The binder covered a stretch of the PID domain of human Disabled homolog 1 where a set of strands meets a long helix. The strands offered exposed backbone and basic side chains, the helix offered leucines flanked by acidic residues, and between them lay a hydrophobic patch.

The target sequence: KGEGVRYKAKLIGIDEVSAARGDKLCQDSMMKLKGVVAGARSKGEHKQKIFLTISFGGIKIFDEKTGALQHHHAVHEISYIAKDITDHRAFGYVCGKEGNHRFVAIKTAQAAEPVILDLRDLFQLIYELKQREELEKKAQKDKQCEQAVYQTIL

The starting design, a two-helix minibinder of 71 residues: DDDDSPEEMLRYKQRSLRSYRRMHNELARLLRELEASGKYSKKFLRKTRRLLRRMARTMKQIEKEIAEMLN

Predicted starting complex, target first:
């Protein structure tokens, strides 16, 4: 599809993580996943080839060979984007909801650090805007619920 | 697959630049709306303007890389 910025990549892995954000948390998870990959490689296994798209709609990960969509995380599901401080071609993101966070680690075919950092900050900004919009809707809904309860009591 | 010719790499970069430019332009449009609304702090608007400028610099770098590949 023509949506968003496209990257050729390989999936390093997906790890359960204890929090929604943090550089250390993500770096530790990245190293853990790279260790698993190294072990799998010694047994003849290879990282899955993927391509991904990044847009205002979030991140989509496709299997490179079949073109099948394997993961789609909307911006509001992505709480953090981190680069690997030891590898210019690696980054990851934390996705999911409270109590079920996952870190998705990705090795890109080309160095894309400036674009990834820009998109990290863009996603954070969009997330903040969405949170503000949700708080405004909740406040309006609470006023409507308060008014409805008031009418019902009488 | 991974067998990228110089021509395929150029097309990839050109497509990426077009997509990135669209995102930059959408953020610029969003910033104008946020400014006009009066609902956002100076700090938030400044952060957004800084990001927009960074994206513009990234686009210029990609344009430079494309120009070098065409030479």
């Amino acid at each position: 599809k023509g949506e968003g910025v496209r990257y050729k990549a390989k999936l390093i892995g997906i790890d359960e993580v204890s929090a929604a954000r943090g550089d250390k948390l993500c770096q530790d998870s990245m190293m853990k996943l790279k260790g698993v990959v190294a072990g799998a490689r010694s047994k003849g296994e290879h990282k899955q080839k993927i391509f991904l798209t990044i847009s205002f709609g979030g991140i989509k990960i496709f299997d490179e060979k079949t073109g099948a969509l394997q993961h789609h995380h909307a911006v509001h599901e992505i709480s953090y984007i981190a680069k690997d401080i030891t590898d210019h071609r690696a980054f990851g993101y934390v996705c999911g909801k409270e109590g079920n966070h996952r870190f998705v680690a990705i090795k890109t075919a080309q160095a894309a650090e400036p674009v990834i950092l820009d998109l990290r900050d863009l996603f954070q900004l969009i997330y903040e805007l969405k949170q503000r919009e949700e708080l405004e809707k909740k406040a309006q809904k609470d006023k409507q619920c308060e008014q409805a309860v008031y009418q019902t009591i009488l | 697959d991974d067998d990228d010719s110089p021509e395929e790499m150029l097309r990839y970069k050109q497509r990426s630049l077009r997509s990135y430019r669209r995102m930059h332009n959408e953020l610029a449009r969003l910033l104008r709306e946020l400014e006009a609304s009066g609902k956002y702090s100076k700090k938030f608007l400044r952060k957004t303007r800084r990001l927009l400028r960074r994206m513009a610099r990234t686009m210029k770098q990609i344009e430079k890389e494309i120009a070098e590949m065409l030479n």

Every structure and effect on binding here was a prediction model's presumably reasonable guess, not a measurement. Three-letter residue names belong to the target unless marked as the binder's, and all substitutions were in the binder.

## Mutant 1: position 20

Changing tyrosine 20 to valine left predicted affinity about the same. The tyrosine had rested against Val5, Val115 and Asp118 and hydrogen-bonded to that aspartate, while valine kept only Val115. New contacts elsewhere, including a hydrogen bond to the Glu3 backbone, may have compensated. The starting design remained the running best.

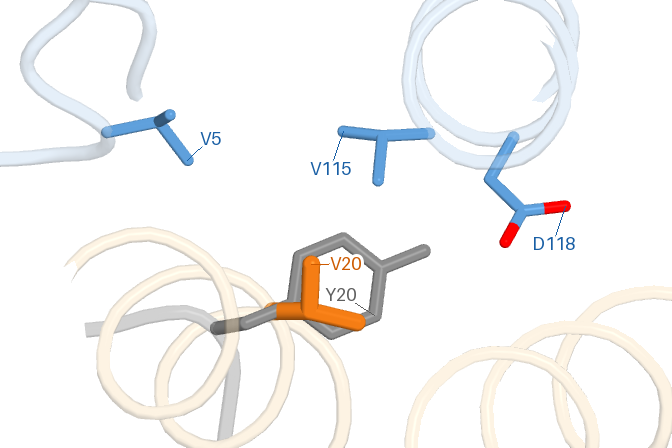
Tyrosine 20 to valine, with the old side chain gray, the new one orange, and target Val5, Val115 and Asp118 blue. Each close-up shows one of several predicted models, with close polar atoms joined by dashes; the text goes by what most predictions agree on, which may be fewer bonds.

## Mutant 2: positions 23, 26 and 44

Methionine 23 to leucine, glutamate 26 to valine and phenylalanine 44 to tyrosine were together predicted to weaken binding. Leucine traded Ser55 and Leu119 for Leu122, valine stayed on Phe56, and tyrosine added a hydrogen bond to the Leu125 backbone. Elsewhere, a salt bridge to Glu136 disappeared. No single substitution could be blamed, and all were dropped.

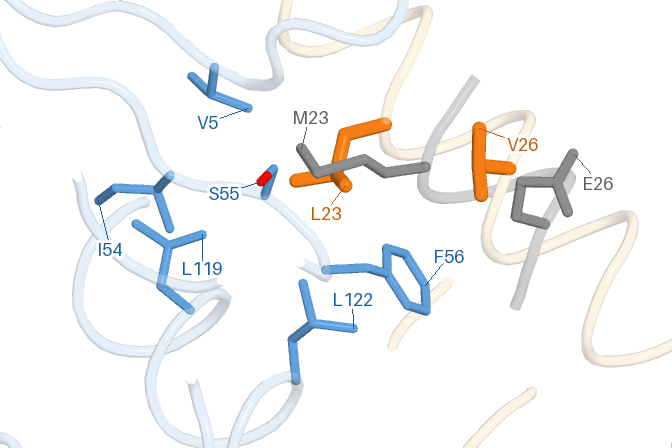
Methionine 23 to leucine and glutamate 26 to valine, with target Val5, Ser55, Phe56, Leu119 and Leu122.

## Mutant 3: positions 26, 30 and 51

The combination of glutamate 26 to tryptophan, leucine 30 to tyrosine and leucine 51 to arginine was computed to be unfavorable and was discarded. The new rings retained Phe56 and Leu129, but arginine left Leu122 for Leu125 and the binder shifted. A charge may have been ill suited to that leucine-lined spot, though it was not tested alone.

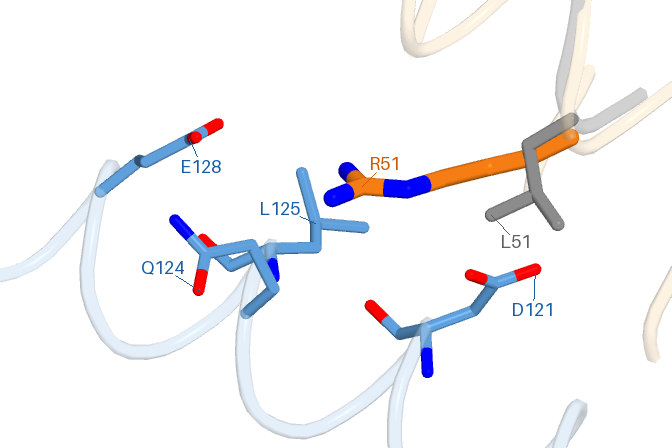
Leucine 51 to arginine, the old binder overlaid on the new pose, with target Asp121, Gln124, Leu125 and Glu128.

## Mutant 4: positions 15, 20 and 23

With arginine 15 to glutamate, tyrosine 20 to lysine and methionine 23 to phenylalanine, predicted affinity increased slightly. Glutamate removed a positive charge from beside Arg6, plausibly easing repulsion. Lysine formed a salt bridge with Asp118 and a hydrogen bond with Tyr7, and phenylalanine spread across the hydrophobic patch, newly reaching Gly4 and Leu122. The binder also shifted, so the credit could not be divided. This became the running best.

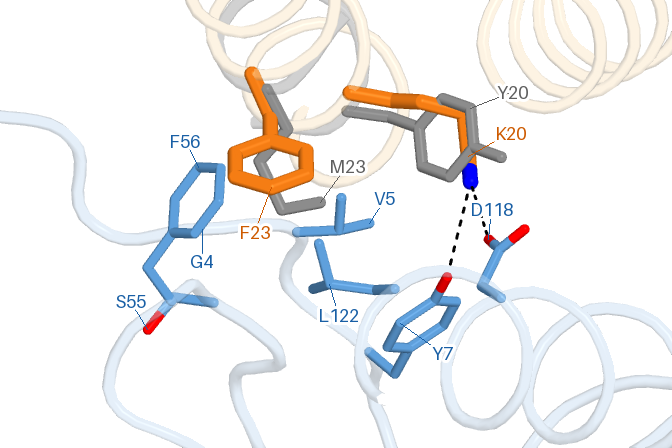
Methionine 23 to phenylalanine and tyrosine 20 to lysine, the old binder overlaid on the new pose, with target Val5, Tyr7, Phe56, Asp118 and Leu122.

## Mutant 5: positions 22, 23 and 47

Arginine 22 to serine, phenylalanine 23 to methionine and lysine 47 to arginine had a neutral predicted effect and were not kept. Methionine held only Gly4 and Val5. The new arginine paired with Glu128, but the salt bridge to Glu136 was lost, so gains and losses may have cancelled.

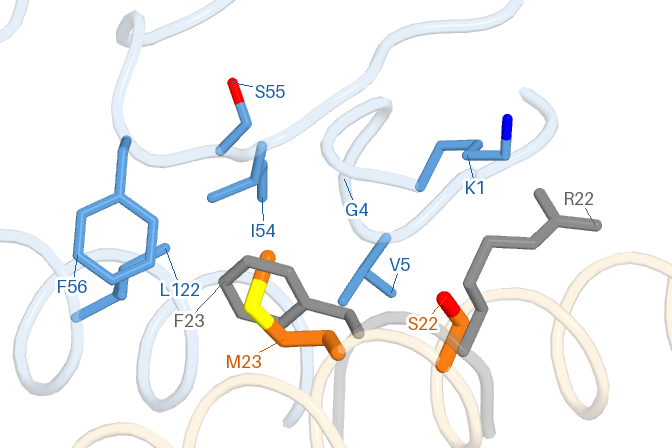
Phenylalanine 23 to methionine and arginine 22 to serine, with target Lys1, Gly4, Val5, Phe56 and Leu122.

## Mutant 6: positions 1, 2 and 40

The mutant carrying aspartate 1 to asparagine, aspartate 2 to glutamine and tyrosine 40 to valine was inferior by the score. The binder's less acidic tail found new hydrogen bonds but lost salt bridges to Arg41 and Lys49. In the loop between the binder's helices, valine kept Arg132 but no longer reached Leu129. Either loss might have mattered, and the running best stood.

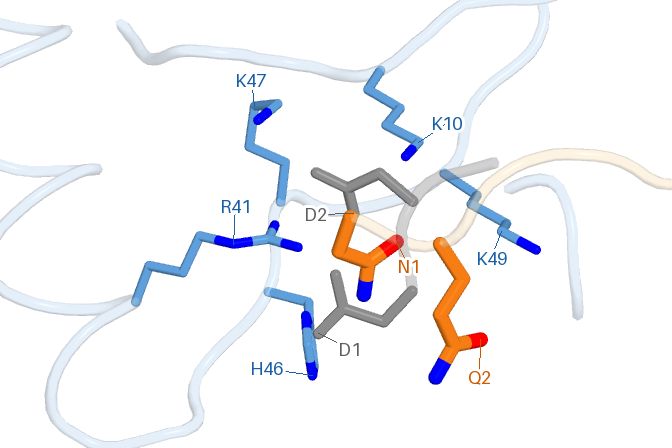
Aspartate 1 to asparagine and aspartate 2 to glutamine, the old binder overlaid on the new pose, with target Lys10, Arg41, His46 and Lys49.

## Mutant 7: position 23

On its own, phenylalanine 23 to methionine was computed to be neutral. Methionine touched Gly4, Val5 and Ser55 while giving up Phe56 and Leu122. Phenylalanine stayed, but the result suggested that its ring had not been the main source of the gain in mutant 4.

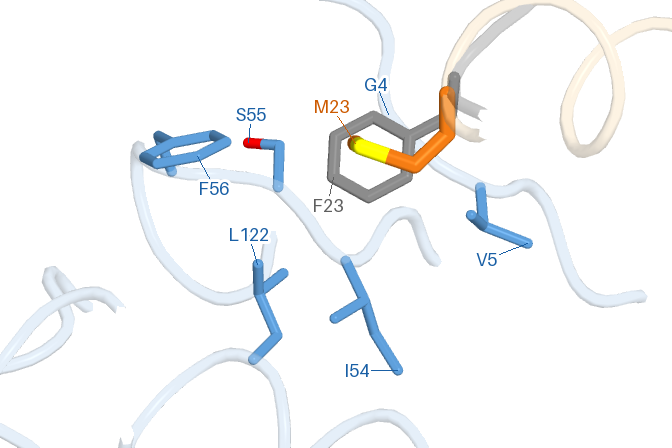
Phenylalanine 23 to methionine, among target Gly4, Val5, Ser55, Phe56 and Leu122.

## Mutant 8: position 2

Aspartate 2 to glutamate was predicted neither to strengthen nor to weaken binding, and was set aside. The longer acid exchanged a hydrogen bond to His46 for a salt bridge to Lys49, and the binder's Asp1 gained ion pairs too. Such pairs on a presumably mobile, water-exposed tail may be worth little.

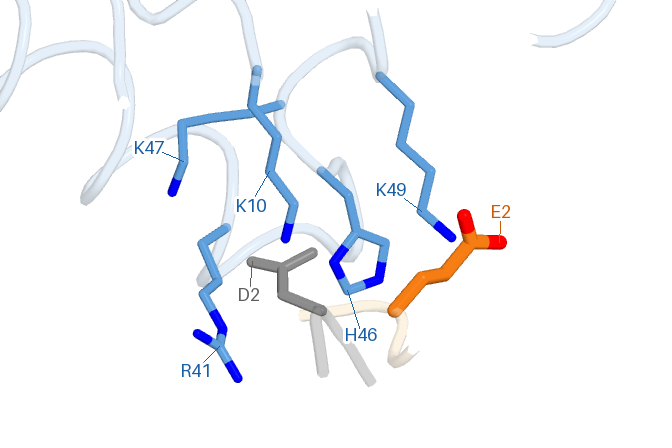
Aspartate 2 to glutamate, with target Lys10, Arg41, His46, Lys47 and Lys49.

## Mutant 9: positions 23, 47 and 48

After phenylalanine 23 to lysine, lysine 47 to arginine and threonine 48 to valine, predicted affinity decreased sharply, and the set was rejected. The binder could not be placed reliably, leaving no new contacts to interpret. Putting a charge among Val5, Phe56 and Leu122 was the likeliest cause, since burial strips it of water. Arginine 47 had been tolerated in mutant 5, but replacing the threonine that lay against Leu125 could also have contributed.

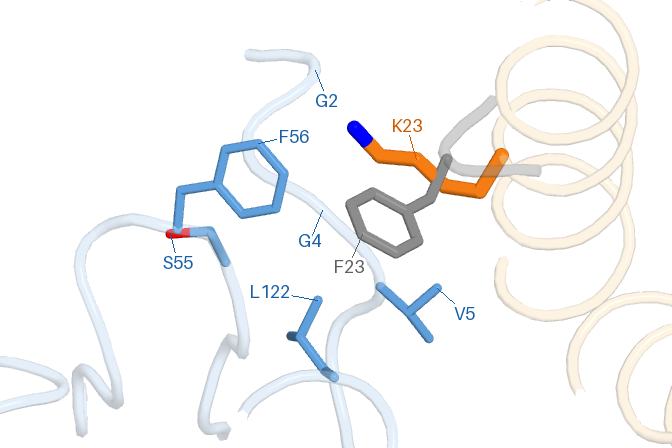
Phenylalanine 23 to lysine, with target Gly4, Val5, Ser55, Phe56 and Leu122.

## Mutant 10: position 51

Leucine 51 to methionine was predicted to strengthen binding. Both side chains lay against Asp121 and Leu122, so a change of partners did not explain the gain, although the distant tail picked up salt bridges. Perhaps the longer, unbranched methionine fitted the target helix more closely. It joined the running best.

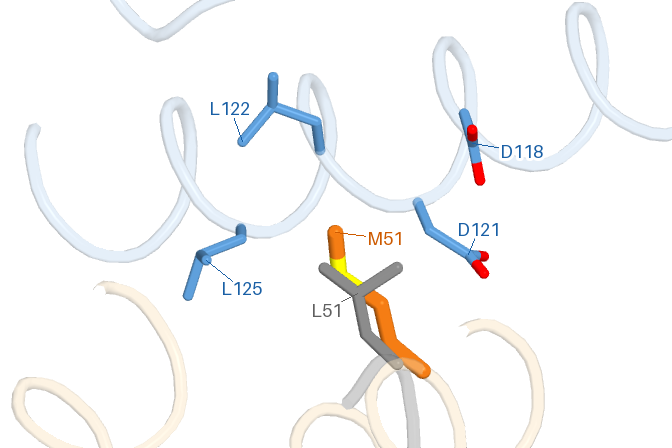
Leucine 51 to methionine, beside target Asp118, Asp121, Leu122 and Leu125.

## Mutant 11: position 16

Serine 16 to tryptophan came out level with the running best by the score. Serine had hydrogen-bonded to the Arg6 backbone, whereas tryptophan leaned on Tyr7 and Gln110. Exchanging a polar bond for a broader surface looked like an even trade, and serine was retained.

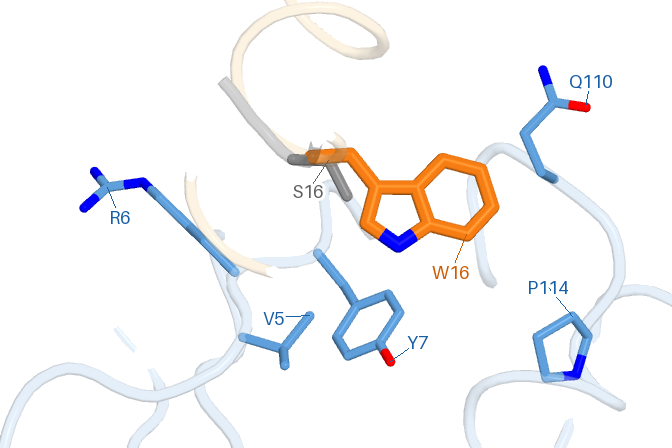
Serine 16 to tryptophan, near target Arg6, Tyr7 and Gln110.

## Mutant 12: positions 20, 22 and 34

Predicted affinity hardly moved with lysine 20 to leucine, arginine 22 to serine and leucine 34 to valine. Leucine kept Val5 but lost the polar links to Tyr7 and Asp118, and valine only grazed Leu129. The lysine's salt bridge thus seemed dispensable, or was offset by new contacts with Glu64 and Gly2. Nothing was carried forward.

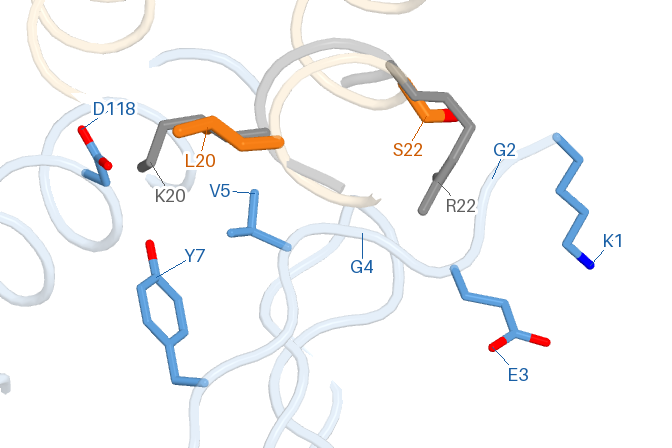
Lysine 20 to leucine and arginine 22 to serine, with target Glu3, Val5, Tyr7 and Asp118.

## Mutant 13: position 51

Methionine 51 to phenylalanine had a slightly positive predicted effect. The ring kept Asp121 and Leu122 and extended to Asp118, while some contacts elsewhere lapsed, including a salt bridge to Glu128. Covering more of the target helix with an uncharged side chain may have tipped the balance. This mutant became the running best.

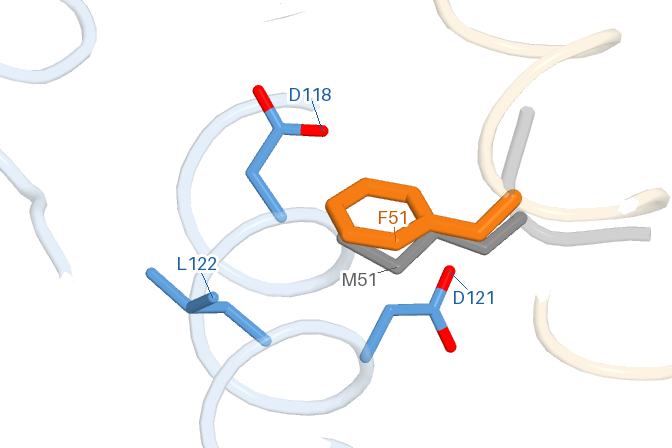
Methionine 51 to phenylalanine, beside target Asp118, Asp121 and Leu122.

## Mutant 14: positions 1, 23 and 47

Aspartate 1 to asparagine, phenylalanine 23 to leucine and lysine 47 to arginine were jointly computed to be neutral and were not adopted. Asparagine lost the salt bridge to Arg41, leucine held only Val5, and arginine paired with Glu128. At least in this company, position 23 again tolerated a smaller hydrophobic residue.

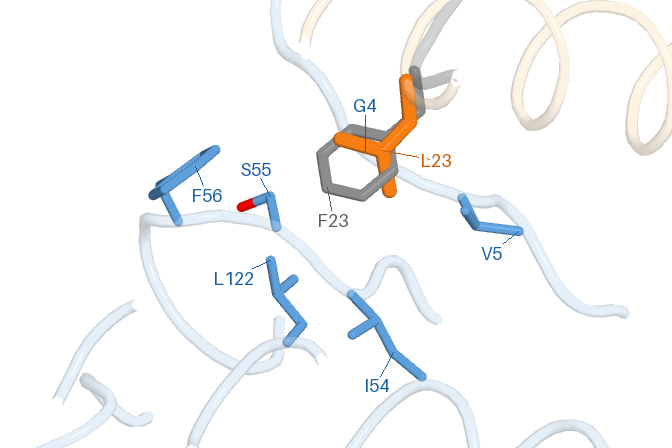
Phenylalanine 23 to leucine, among target Gly4, Val5, Phe56 and Leu122.

## Mutant 15: position 4

Aspartate 4 to asparagine made no appreciable difference to predicted affinity. The uncharged amide gave up salt bridges to Lys8 and Lys49, but the binder's Glu8 took over Lys49 and its Asp2 found the target's Lys47. Neighboring acids apparently covered for one another. The aspartate stayed.

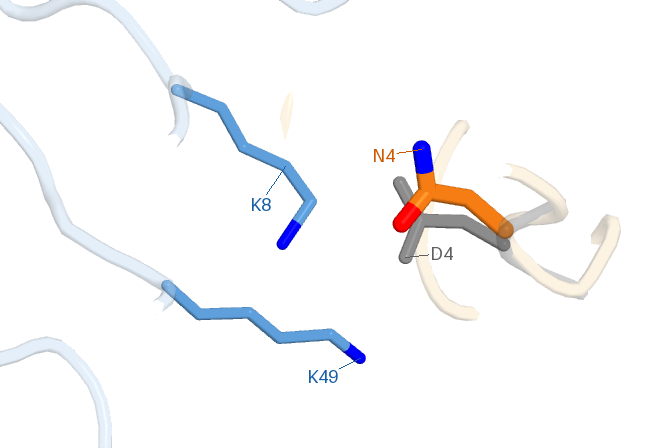
Aspartate 4 to asparagine, with target Lys8 and Lys49.

## Mutant 16: position 26

Glutamate 26 to tryptophan was neither superior nor inferior by the score. Glutamate had merely brushed Lys1 and Gly2, while tryptophan settled against Lys1 and Phe56. However, the binder's Phe23 lost its own contact with Phe56, so one ring may simply have replaced another. The running best was unchanged.

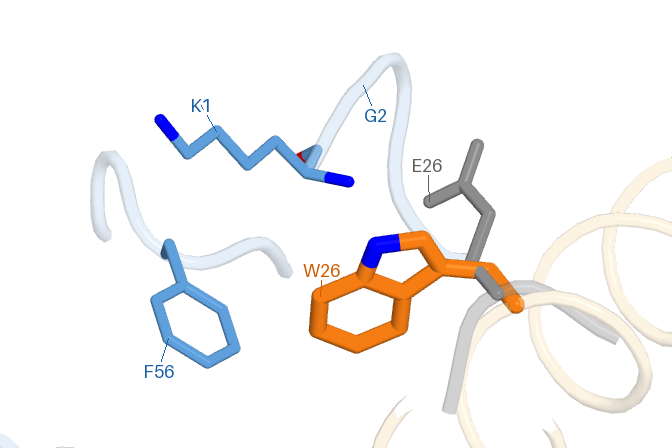
Glutamate 26 to tryptophan, near target Lys1, Gly2 and Phe56.

## Mutant 17: positions 15, 16 and 30

The predicted effect of glutamate 15 to glutamine, serine 16 to tyrosine and leucine 30 to tyrosine was negligible. Glutamine remained at the fringe of Arg6. The binder's Tyr16 swapped a backbone hydrogen bond for contact with Val5 and Tyr7, and its Tyr30 added Lys1 and Leu129. Losses at neighboring positions possibly offset the extra aromatic surface, and the set was left behind.

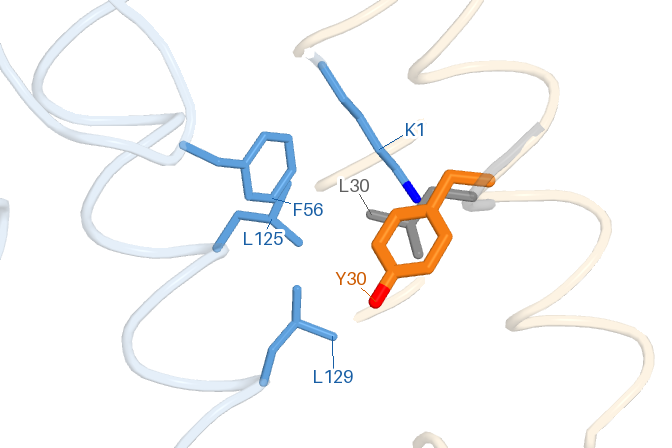
Leucine 30 to tyrosine, with target Lys1, Phe56, Leu125 and Leu129.

## Mutant 18: positions 13, 15 and 20

Lysine 13 to leucine, glutamate 15 to methionine and lysine 20 to tyrosine were computed to be favorable. Position 13 still only skimmed Gln110. Methionine lay against the target's Arg6 and Phe51, where glutamate had made little contact. The restored tyrosine covered Val5, Tyr7 and Asp118, with a hydrogen bond in place of the salt bridge. Fuller packing along the strands was a plausible cause, though no substitution was isolated. All three entered the running best.

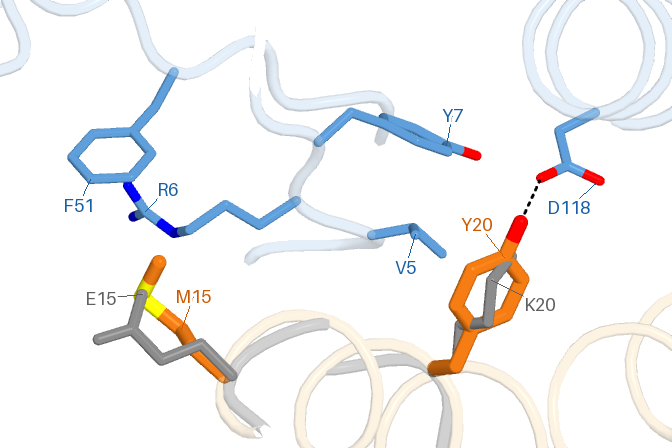
Lysine 20 to tyrosine and glutamate 15 to methionine, with target Val5, Arg6, Tyr7, Phe51 and Asp118.

## Mutant 19: positions 3, 4 and 51

With aspartate 3 to tryptophan, aspartate 4 to tryptophan and phenylalanine 51 to histidine, predicted affinity held steady. The binder's Trp3 scarcely reached Lys10, while its Trp4 traded salt bridges for broad contact that included Lys8, Arg89 and Ala109. Histidine, also a flat and usually neutral ring, kept Asp121 and Leu122. The added surface brought no net gain, and the running best stood.

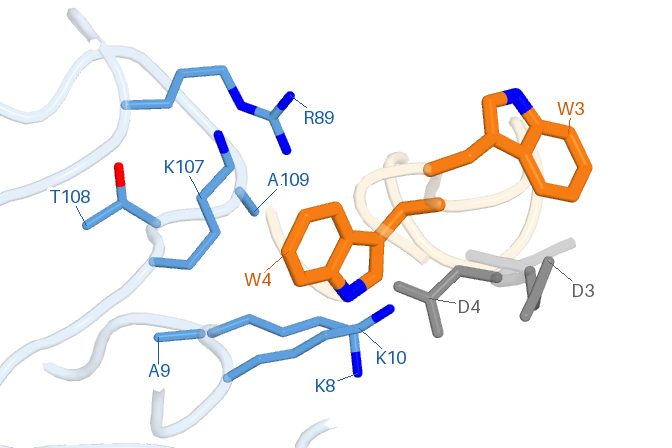
Aspartate 4 to tryptophan and aspartate 3 to tryptophan, with target Lys8, Lys10, Arg89, Thr108 and Ala109.

## The design and its target

The overall best was mutant 18, far superior to the start by the score and with a confidently predicted interface. Its net substitutions were lysine 13 to leucine, arginine 15 to methionine, methionine 23 to phenylalanine and leucine 51 to phenylalanine. Position 20 had returned to tyrosine.

Its sequence: DDDDSPEEMLRYLQMSLRSYRRFHNELARLLRELEASGKYSKKFLRKTRRFLRRMARTMKQIEKEIAEMLN

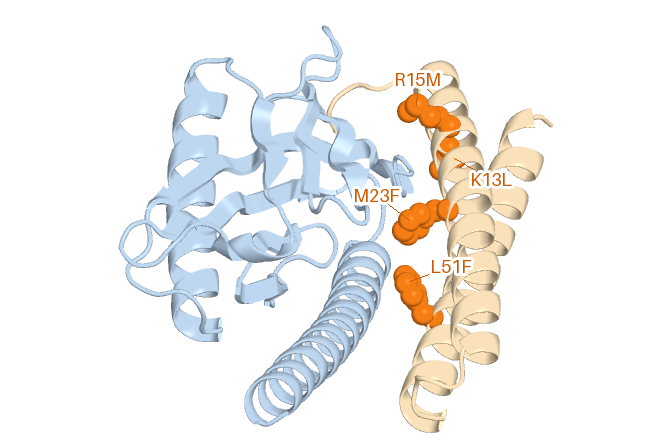
The whole final complex, with the target pale blue, the binder pale orange, and side chains that differ from the start as orange spheres.

The predictions favored a sizeable, uncharged side chain at binder position 51, against Asp121 and Leu122. This was the only site where single substitutions brought gains, with methionine ahead of leucine and phenylalanine slightly ahead again. At position 23, over Val5 and Phe56, they favored a hydrophobic residue, with phenylalanine and methionine about equal. Methionine at 15, beside Arg6, and tyrosine at 20, beside Asp118, were favored as part of a group, although position 20 tolerated several alternatives.

Around that core, the binder's Tyr12 lay on the strands and its Ser16 and Ser19 hydrogen-bonded to the Arg6 backbone. The binder's Leu34, Tyr40 and Phe44 covered the target's Leu125 and Leu129, and the binder's Arg54 paired with the target's Asp118 and Asp121. Most of these contacts were never tested singly. The acidic tail met a basic surface, but no individual salt bridge there appeared essential.

The predictions argued against a positive charge at 23 or 51, and more tentatively against shrinking position 40 while neutralizing the tail, though each warning came from combined substitutions. Extra aromatic bulk at 3, 4, 16, 26 or 30 brought no predicted gain, even where it added contacts.